Nanobody design against Sphingomonas L-rhamnose mutarotase

Target, L-rhamnose mutarotase: MTRALFALDLDNDPELIAAYEARHAPGSVWPEIVHDIRQRGYREMEIWRVANRLVMLAEIVPEGLTPSAPELQPIIDQWESEMDAYQRPIASGSPKWLPMTRIFALDEQPAA

Starting nanobody, numbered sequentially along the chain: EVQLVESGGGLVQAGGSLRLSCVASGIALNDIGMAWYRQPPGNERDWVATINDDGTFYADSVKGRFTVSRDNAKNTLYLQMNSLEPEDTATYYCWDSLRSIWGQGTLVTVSS

The two are predicted to dock like this:
């Protein structure tokens, strides 16, 4: 099981932030999107916010992710297009969800 | 311009070896997972191997014969294929799991 963290910014507009959160409330995410997330190999996924910064925490099966089924791609594209109204990628020319680097792990430290 | 370009395919006799390369441009190879897939003629794409921060993973049909590796300095993913069998005949693709980007593919033909 691989743990991964990603970062993404929202437009720093309180109304857009609230709308983004409403789009992710229980039952609000399109069923095809939830199905795609699970099918690709995500076993856990949470999105957390502070100010306009999002952090996604994910647990991925040991074999890694698989591609989305081709028949789901049109609705995935539509969902992502609608999310563009809220999101402000941290870096240009990179994925929206930017992978984070772990710089410290307590269990990698010597016993004290 | 972001792309993955595979090379190293060709015709080889059963029992032979080939090394495939996938050069990434416009992006760095990601640590979440880089993978090889293959598509036999007239069939669907099948997973072959994945490399991520947790290690390397292989489909049962290729374990012990294929090795996935990467060279970050050259921004290149490799697939070393040994003891090739006619059933290994396919177009081989590399896949960036983070960006969901495919290469164009390189054809491997194994003759008996």
């Amino acid at each position: 099981m691989t743990r991964a963290l990603f970062a993404l910014d929202l437009d720093n507009d309180p109304e857009l932030i609230a709308a983004y959160e409403a789009r992710h409330a229980p039952g609000s995410v399109w069923p095809e999107i939830v199905h795609d997330i699970r099918q690709r190999g995500y076993r856990e996924m949470e999105i957390w916010r502070v100010a306009n910064r999002l952090v996604m925490l994910a647990e991925i099966v040991p074999e890694g992710l698989t591609p989305s089924a081709p028949e789901l791609q049109p609705i995935i594209d539509q969902w992502e297009s609608e999310m563009d109204a809220y999101q402000r990628p941290i870096a240009s020319g990179s994925p929206k969800w930017l992978p984070m680097t772990r710089i410290f792990a307590l269990d990698e430290q010597p016993a004290a | 311009e972001v792309q993955l370009v595979e090379s190293g395919g060709g015709l080889v006799q059963a029992g032979g070896s080939l090394r495939l390369s996938c050069v990434a441009s416009g992006i760095a190879l990601n640590d979440i997972g880089m993978a090889w897939y293959r598509q036999p003629p007239g069939n669907e794409r099948d997973w072959v191997a994945t490399i991520n921060d947790d290690g390397t993973f292989y489909a049962d049909s290729v374990k012990g014969r294929f090795t996935v590796s990467r060279d970050n300095a050259k921004n290149t993913l490799y697939l070393q294929m040994n003891s090739l069998e006619p059933e290994d005949t396919a177009t081989y693709y590399c896949w960036d799991s983070l960006r969901s980007i495919w290469g164009q593919g390189t054809l491997v033909t194994v003759s008996s």

All structures and outcomes here were computed, so each verdict is a prediction that no experiment has checked.

1. The first step was L98P in the nanobody's CDR3, where Leu98 packed against the target's Phe6 and Pro99. The variant ranked lower than the starting design and could not be placed reliably on the target. Proline probably lacked the reach to cover this hydrophobic patch, and it may also have constrained the loop.

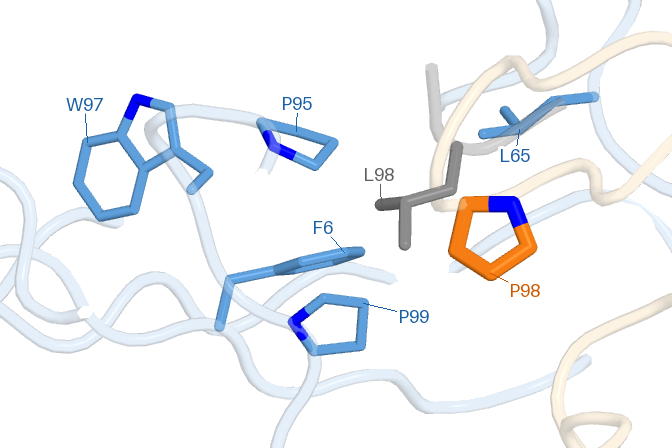
L98P near the target's Phe6 and Pro99, with the old side chain in gray, the new one in orange and target residues in blue. In every panel, a dashed line is a polar contact in that particular model; the discussion ignores those that don't recur across predictions.

2. F57N replaced a CDR2 phenylalanine that only grazed the target's Pro62. It was predicted to boost binding and became the best design so far. Asn57 made no consistent contact, and the nanobody's Arg99 lost its packing on the target's Pro95, so the contacts did not explain the gain.

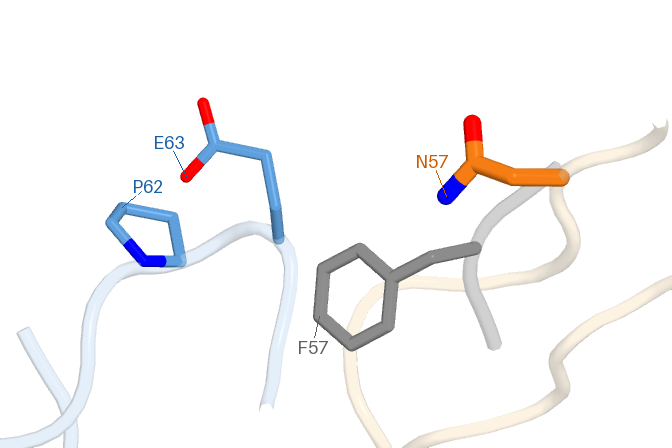
F57N beside the target's Pro62 and Glu63.

3. In CDR3, Ser97 lightly brushed the target's Arg40 and Leu65. S97Y made a far better predicted binder and was carried forward with F57N. The ring packed on the target's Gly64 and Leu65, and the pose shifted: the nanobody's Ile32 left the target's Thr2, while its Trp47 and Thr50 settled against Glu63, with Thr50 hydrogen bonding to the backbone. The gain likely came from both the added packing and this reseating.

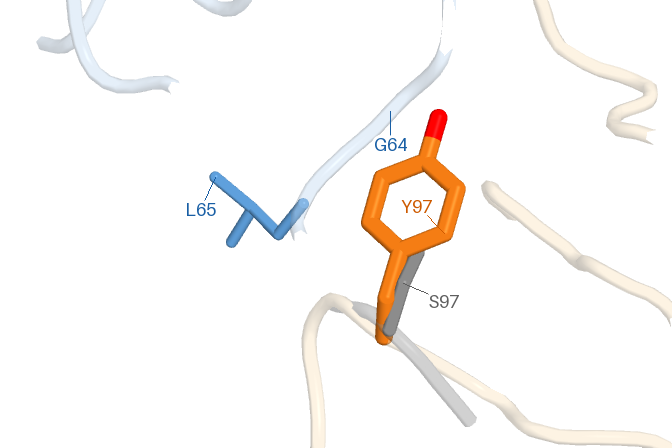
S97Y with the target's Gly64 and Leu65.

4. T50S removed a methyl group from Thr50 in CDR2, which packed on the target's Glu63 and hydrogen bonded to its backbone. The variant ranked far below the best design so far, and its binding mode was uncertain. Since serine kept the hydroxyl, the methyl probably mattered, for packing or for orienting the hydrogen bond.

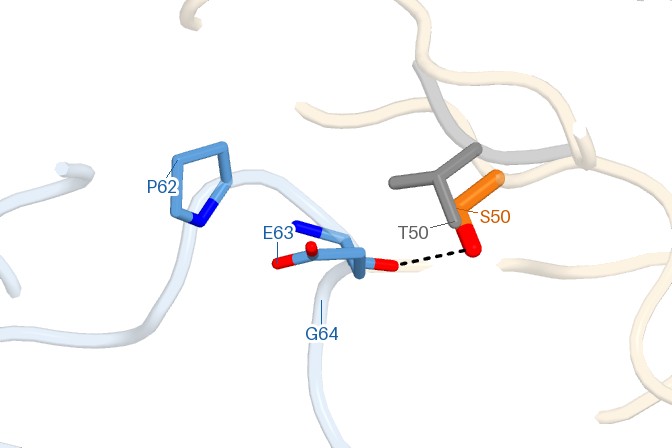
T50S next to the target's Pro62, Glu63 and Gly64.

5. L98W put a large aromatic where the nanobody's leucine lay on the target's Phe6 and Pro99. Predicted binding was much worse. Trp98 touched Ala4, Phe6, Ile60 and Leu65 but not Pro99, and the nanobody's Tyr97 picked up Ile60. Wider contact did not mean a better fit, perhaps because the indole was too bulky to sit as leucine had.

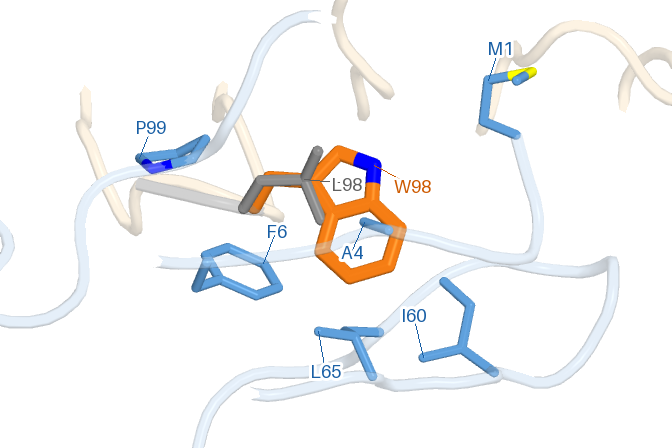
L98W among the target's Ala4, Phe6, Ile60, Leu65 and Pro99.

6. Y97F took the hydroxyl off the CDR3 tyrosine that rested on the target's Gly64 and Leu65. This gave a far poorer predicted binder. Phe97 kept both contacts and added Ile60, so lost packing was not the explanation. The hydroxyl had no identified hydrogen bond, but a polar tip may have helped position the ring.

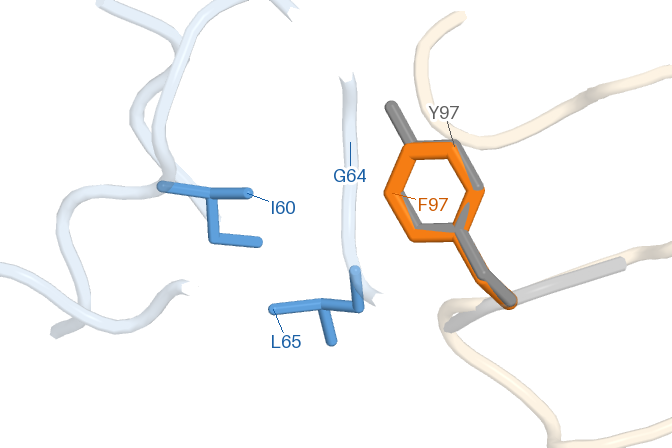
Y97F with the target's Ile60, Gly64 and Leu65.

7. T50Q lengthened the CDR2 side chain that packed and hydrogen bonded at the target's Glu63. It ranked much lower, and no dependable pose emerged. Glutamine can also donate hydrogen bonds, but its amide probably lay too far out to replace the compact threonine.

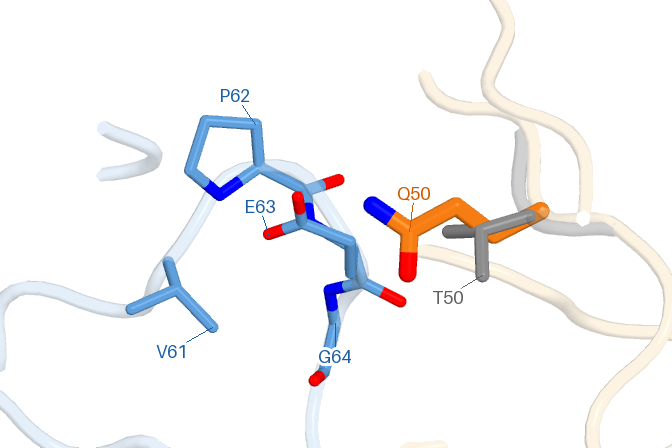
T50Q laid onto the earlier design's pose, near the target's Pro62, Glu63 and Gly64.

8. L98V shortened the CDR3 leucine in contact with the target's Phe6 and Pro99. The mutation was predicted to diminish binding sharply, and the complex was poorly defined. Together with proline and tryptophan, valine suggested that this patch needed leucine's particular length and shape as well as its hydrophobicity.

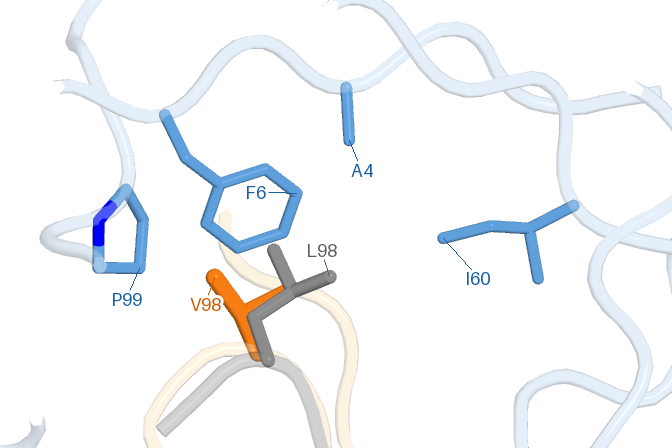
L98V laid onto the earlier design's pose, by the target's Ala4, Phe6, Ile60 and Pro99.

9. Asp54 in CDR2 held the target's N-terminus, packing on Met1 and hydrogen bonding to Thr2 and to the backbone of both residues. With D54L the design ranked far lower and had no reliable placement. Leucine is similar in size, but its side chain cannot hydrogen bond, which likely left those polar groups without a partner.

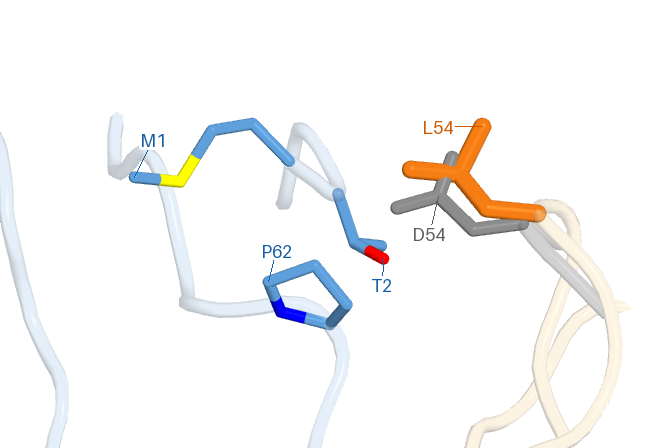
D54L laid onto the earlier design's pose, beside the target's Met1, Thr2 and Pro62.

10. D54S put a small hydroxyl side chain in place of the same aspartate, with its bonds to the target's Met1 and Thr2. The ranking was essentially unchanged, and Asp54 was retained. Ser54 kept only a hydrogen bond to the Met1 backbone, which suggested that a small polar residue sufficed and the charge was dispensable.

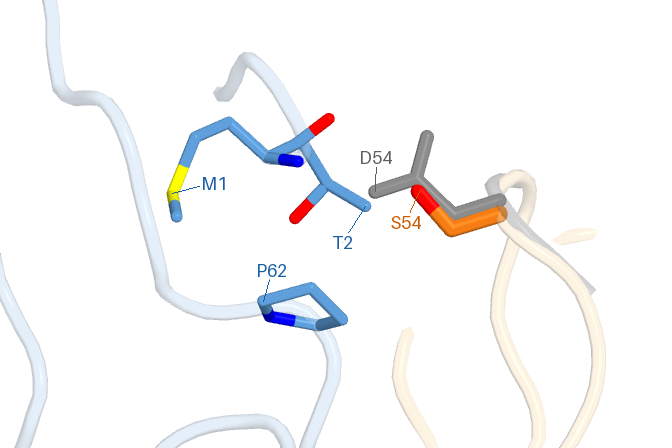
D54S beside the target's Met1, Thr2 and Pro62.

11. By now Asn57 in CDR2 packed on the target's Pro62 and Glu63 and hydrogen bonded to the Pro62 backbone. N57R was predicted to bind far worse. Arginine kept the packing but lost the bond and formed no salt bridge with Glu63, while the nanobody's Trp47 lost contact with that glutamate. The position seemed to prefer a short polar side chain.

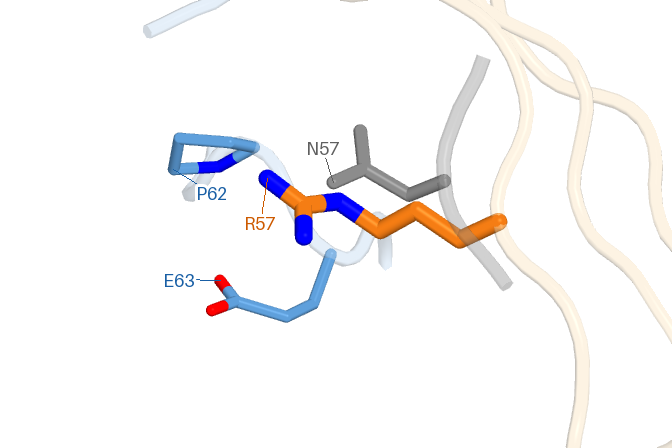
N57R with the target's Pro62 and Glu63.

12. W95F shrank the CDR3 tryptophan that lay across the target's Leu65, Thr66 and Pro67. The result was a much poorer predicted binder with no trustworthy pose. A single ring was probably too small to span this stretch of loop as the indole had.

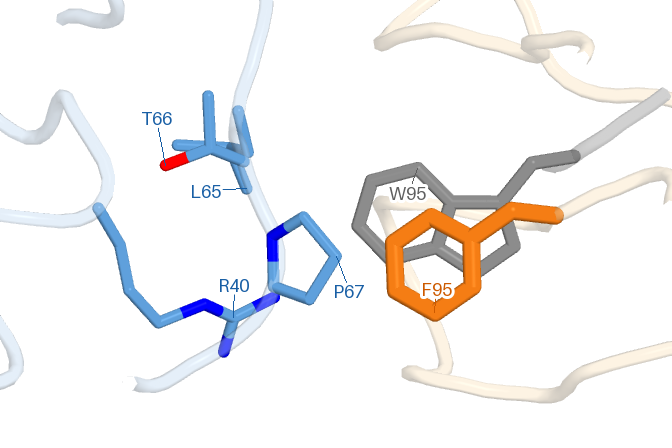
W95F near the target's Arg40, Leu65, Thr66 and Pro67.

13. T50P introduced proline where the nanobody's threonine packed on the target's Glu63 and bonded to its backbone. The design fell far down the ranking, and its position on the target was unresolved. Proline has no hydrogen bond donor, and it may also have distorted the strand leading into the CDR2 loop.

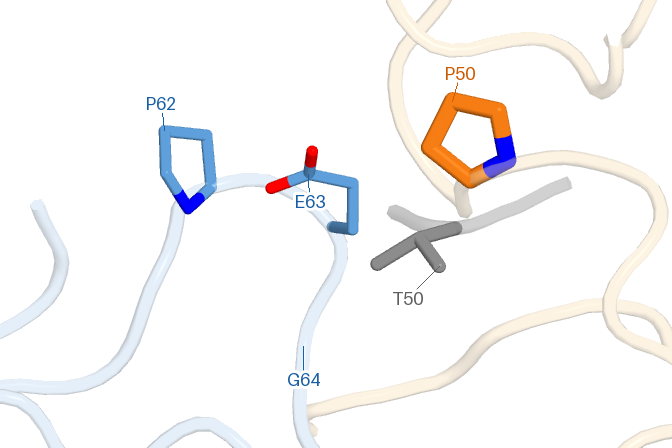
T50P next to the target's Pro62, Glu63 and Gly64.

14. Asn52 in CDR2 hydrogen bonded to the backbone of the target's Pro62. N52Y was predicted to weaken binding greatly and gave no convincing pose. The ring likely could neither fit this close to the target's loop nor reproduce the amide's short-range bond.

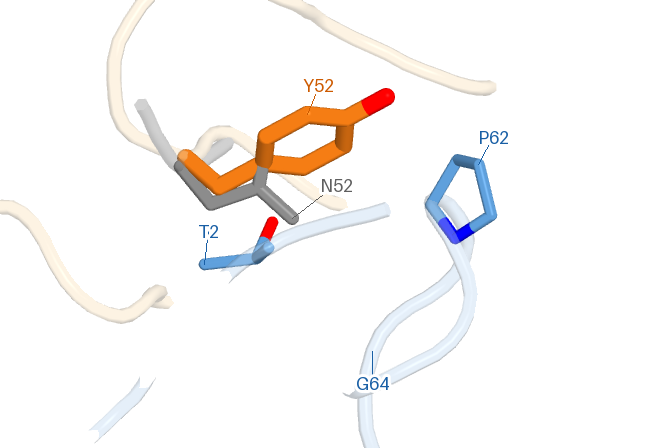
N52Y laid onto the earlier design's pose, near the target's Thr2, Pro62 and Gly64.

15. S100D added a negative charge at a CDR3 position that had no consistent contact with the target. It ranked higher and joined F57N and S97Y in the best design so far. Asp100 made no lasting contact either. An effect on loop conformation was possible, but the contacts offered no explanation.

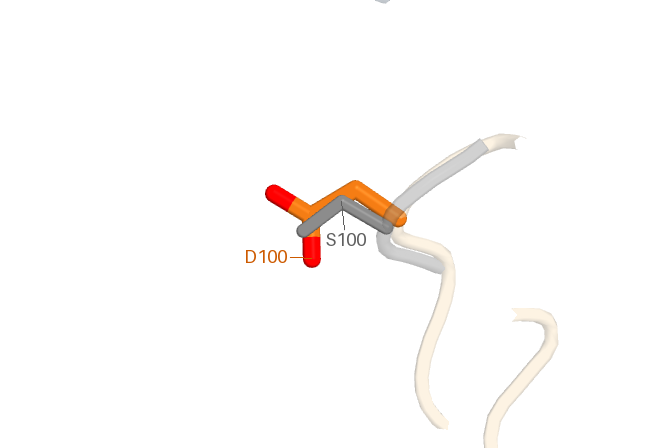
S100D, with no target residue close enough to be drawn.

16. Y97K swapped the CDR3 ring on the target's Gly64 and Leu65 for a flexible, charged chain. The variant was a poorer predicted binder. Lys97 packed on Gly64, hydrogen bonded to the Glu63 backbone and made a main-chain bond with Leu65. The pose shifted, bringing the nanobody's Val2 against the target's Ser94, Pro95 and Leu98, but parting its Trp47 and Thr50 from Glu63. The new contacts apparently did not make up for that loss.

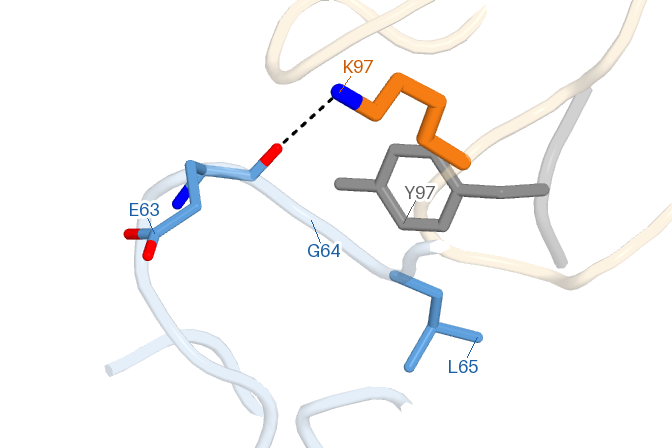
Y97K with the target's Glu63, Gly64 and Leu65.

17. T50P was next made in the design carrying Asp100, where Thr50 still packed and hydrogen bonded at the target's Glu63. It was predicted to bind far worse here too. Pro50 kept the packing without the bond, and the nanobody's Asp54 lost its hydrogen bonds to the target's Met1 and Thr2. Threonine therefore seemed to help hold the rest of CDR2 in place.

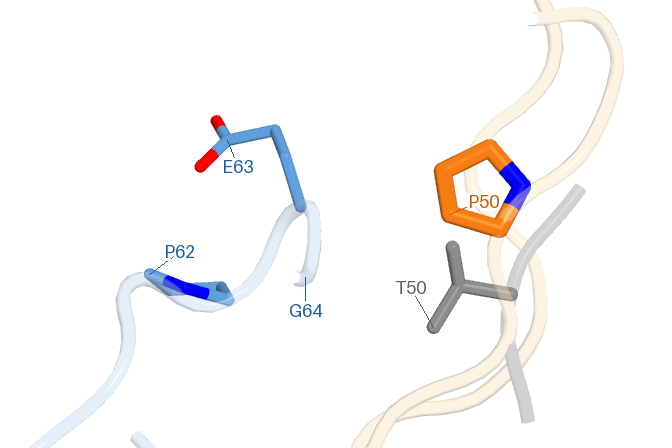
T50P in the Asp100 design, next to the target's Pro62, Glu63 and Gly64.

18. N52D turned an amide into a carboxylate at the CDR2 position that now hydrogen bonded to both the target's Thr2 and its Pro62 backbone. It ranked far lower. Asp52 kept the Thr2 bond but lost Pro62, likely because a carboxylate cannot donate to a backbone carbonyl. The nanobody's Asp54 also lost its bonds to the Met1 and Thr2 backbone, although its Arg99 regained the target's Pro95.

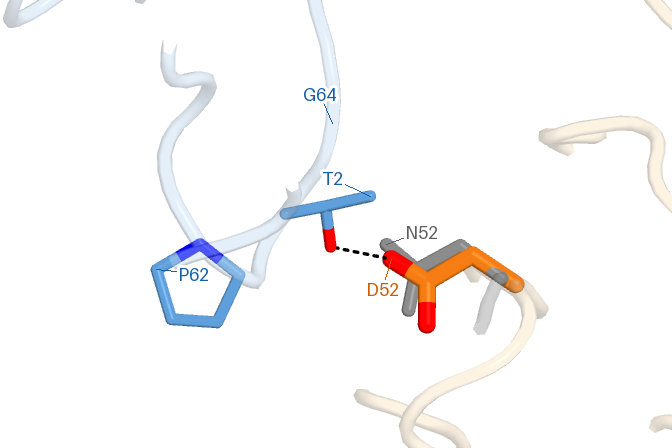
N52D with the target's Thr2, Pro62 and Gly64.

19. R99F placed an aromatic ring where the CDR3 arginine packed on the target's Pro99. Predicted binding dropped steeply, and the variant could not be positioned with confidence. The contacts gave no clear reason, though a long, flexible, polar side chain may have suited this site better than a rigid hydrophobic one.

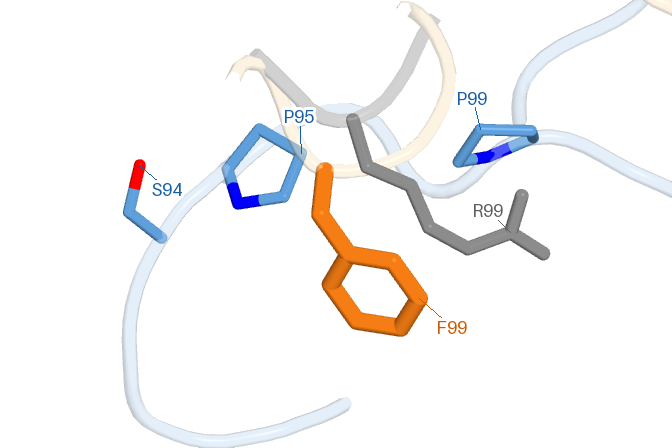
R99F laid onto the earlier design's pose, near the target's Ser94, Pro95 and Pro99.

The best design overall was F57N/S97Y/S100D. It ranked far above the starting nanobody and had a confidently predicted interface, with S97Y giving the largest gain.

Final nanobody: EVQLVESGGGLVQAGGSLRLSCVASGIALNDIGMAWYRQPPGNERDWVATINDDGTNYADSVKGRFTVSRDNAKNTLYLQMNSLEPEDTATYYCWDYLRDIWGQGTLVTVSS

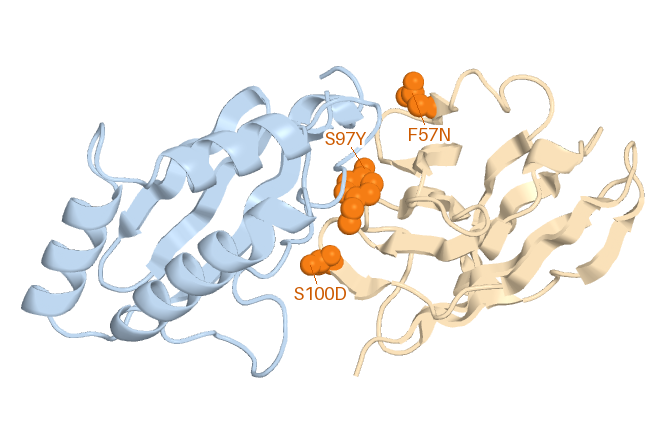
The final complex, with the target in pale blue, the nanobody in pale orange and the mutated side chains as orange spheres.

The predictions favored a binder that followed the target's loop from Pro62 to Pro67, with short polar residues at one end and aromatics at the other. In CDR2, this meant Thr50 for the Glu63 backbone, Asn52 and Asn57 for the Pro62 backbone, and aspartate or serine at position 54 for the N-terminus. In CDR3, it meant Tyr97, hydroxyl included, on Gly64 and Leu65, and Trp95 across Leu65 to Pro67. The framework supported these, with Trp47 on Glu63, Tyr37 bonded to the Leu65 backbone, and Tyr37 and Trp102 on Pro67, though none was varied. Beside the loop, the target's Ala4, Phe6 and Pro99 favored the nanobody's Leu98, with Arg99 also resting on Pro99. Asp100 helped without steady contact.

The changes to avoid, on these predictions, were bulky or hydrophobic replacements in CDR2, loss of the hydrogen bond donor at position 52, a smaller ring at 95 and phenylalanine at 99. Every replacement tried for Thr50, Tyr97 or Leu98 ranked lower, even those that touched more of the target.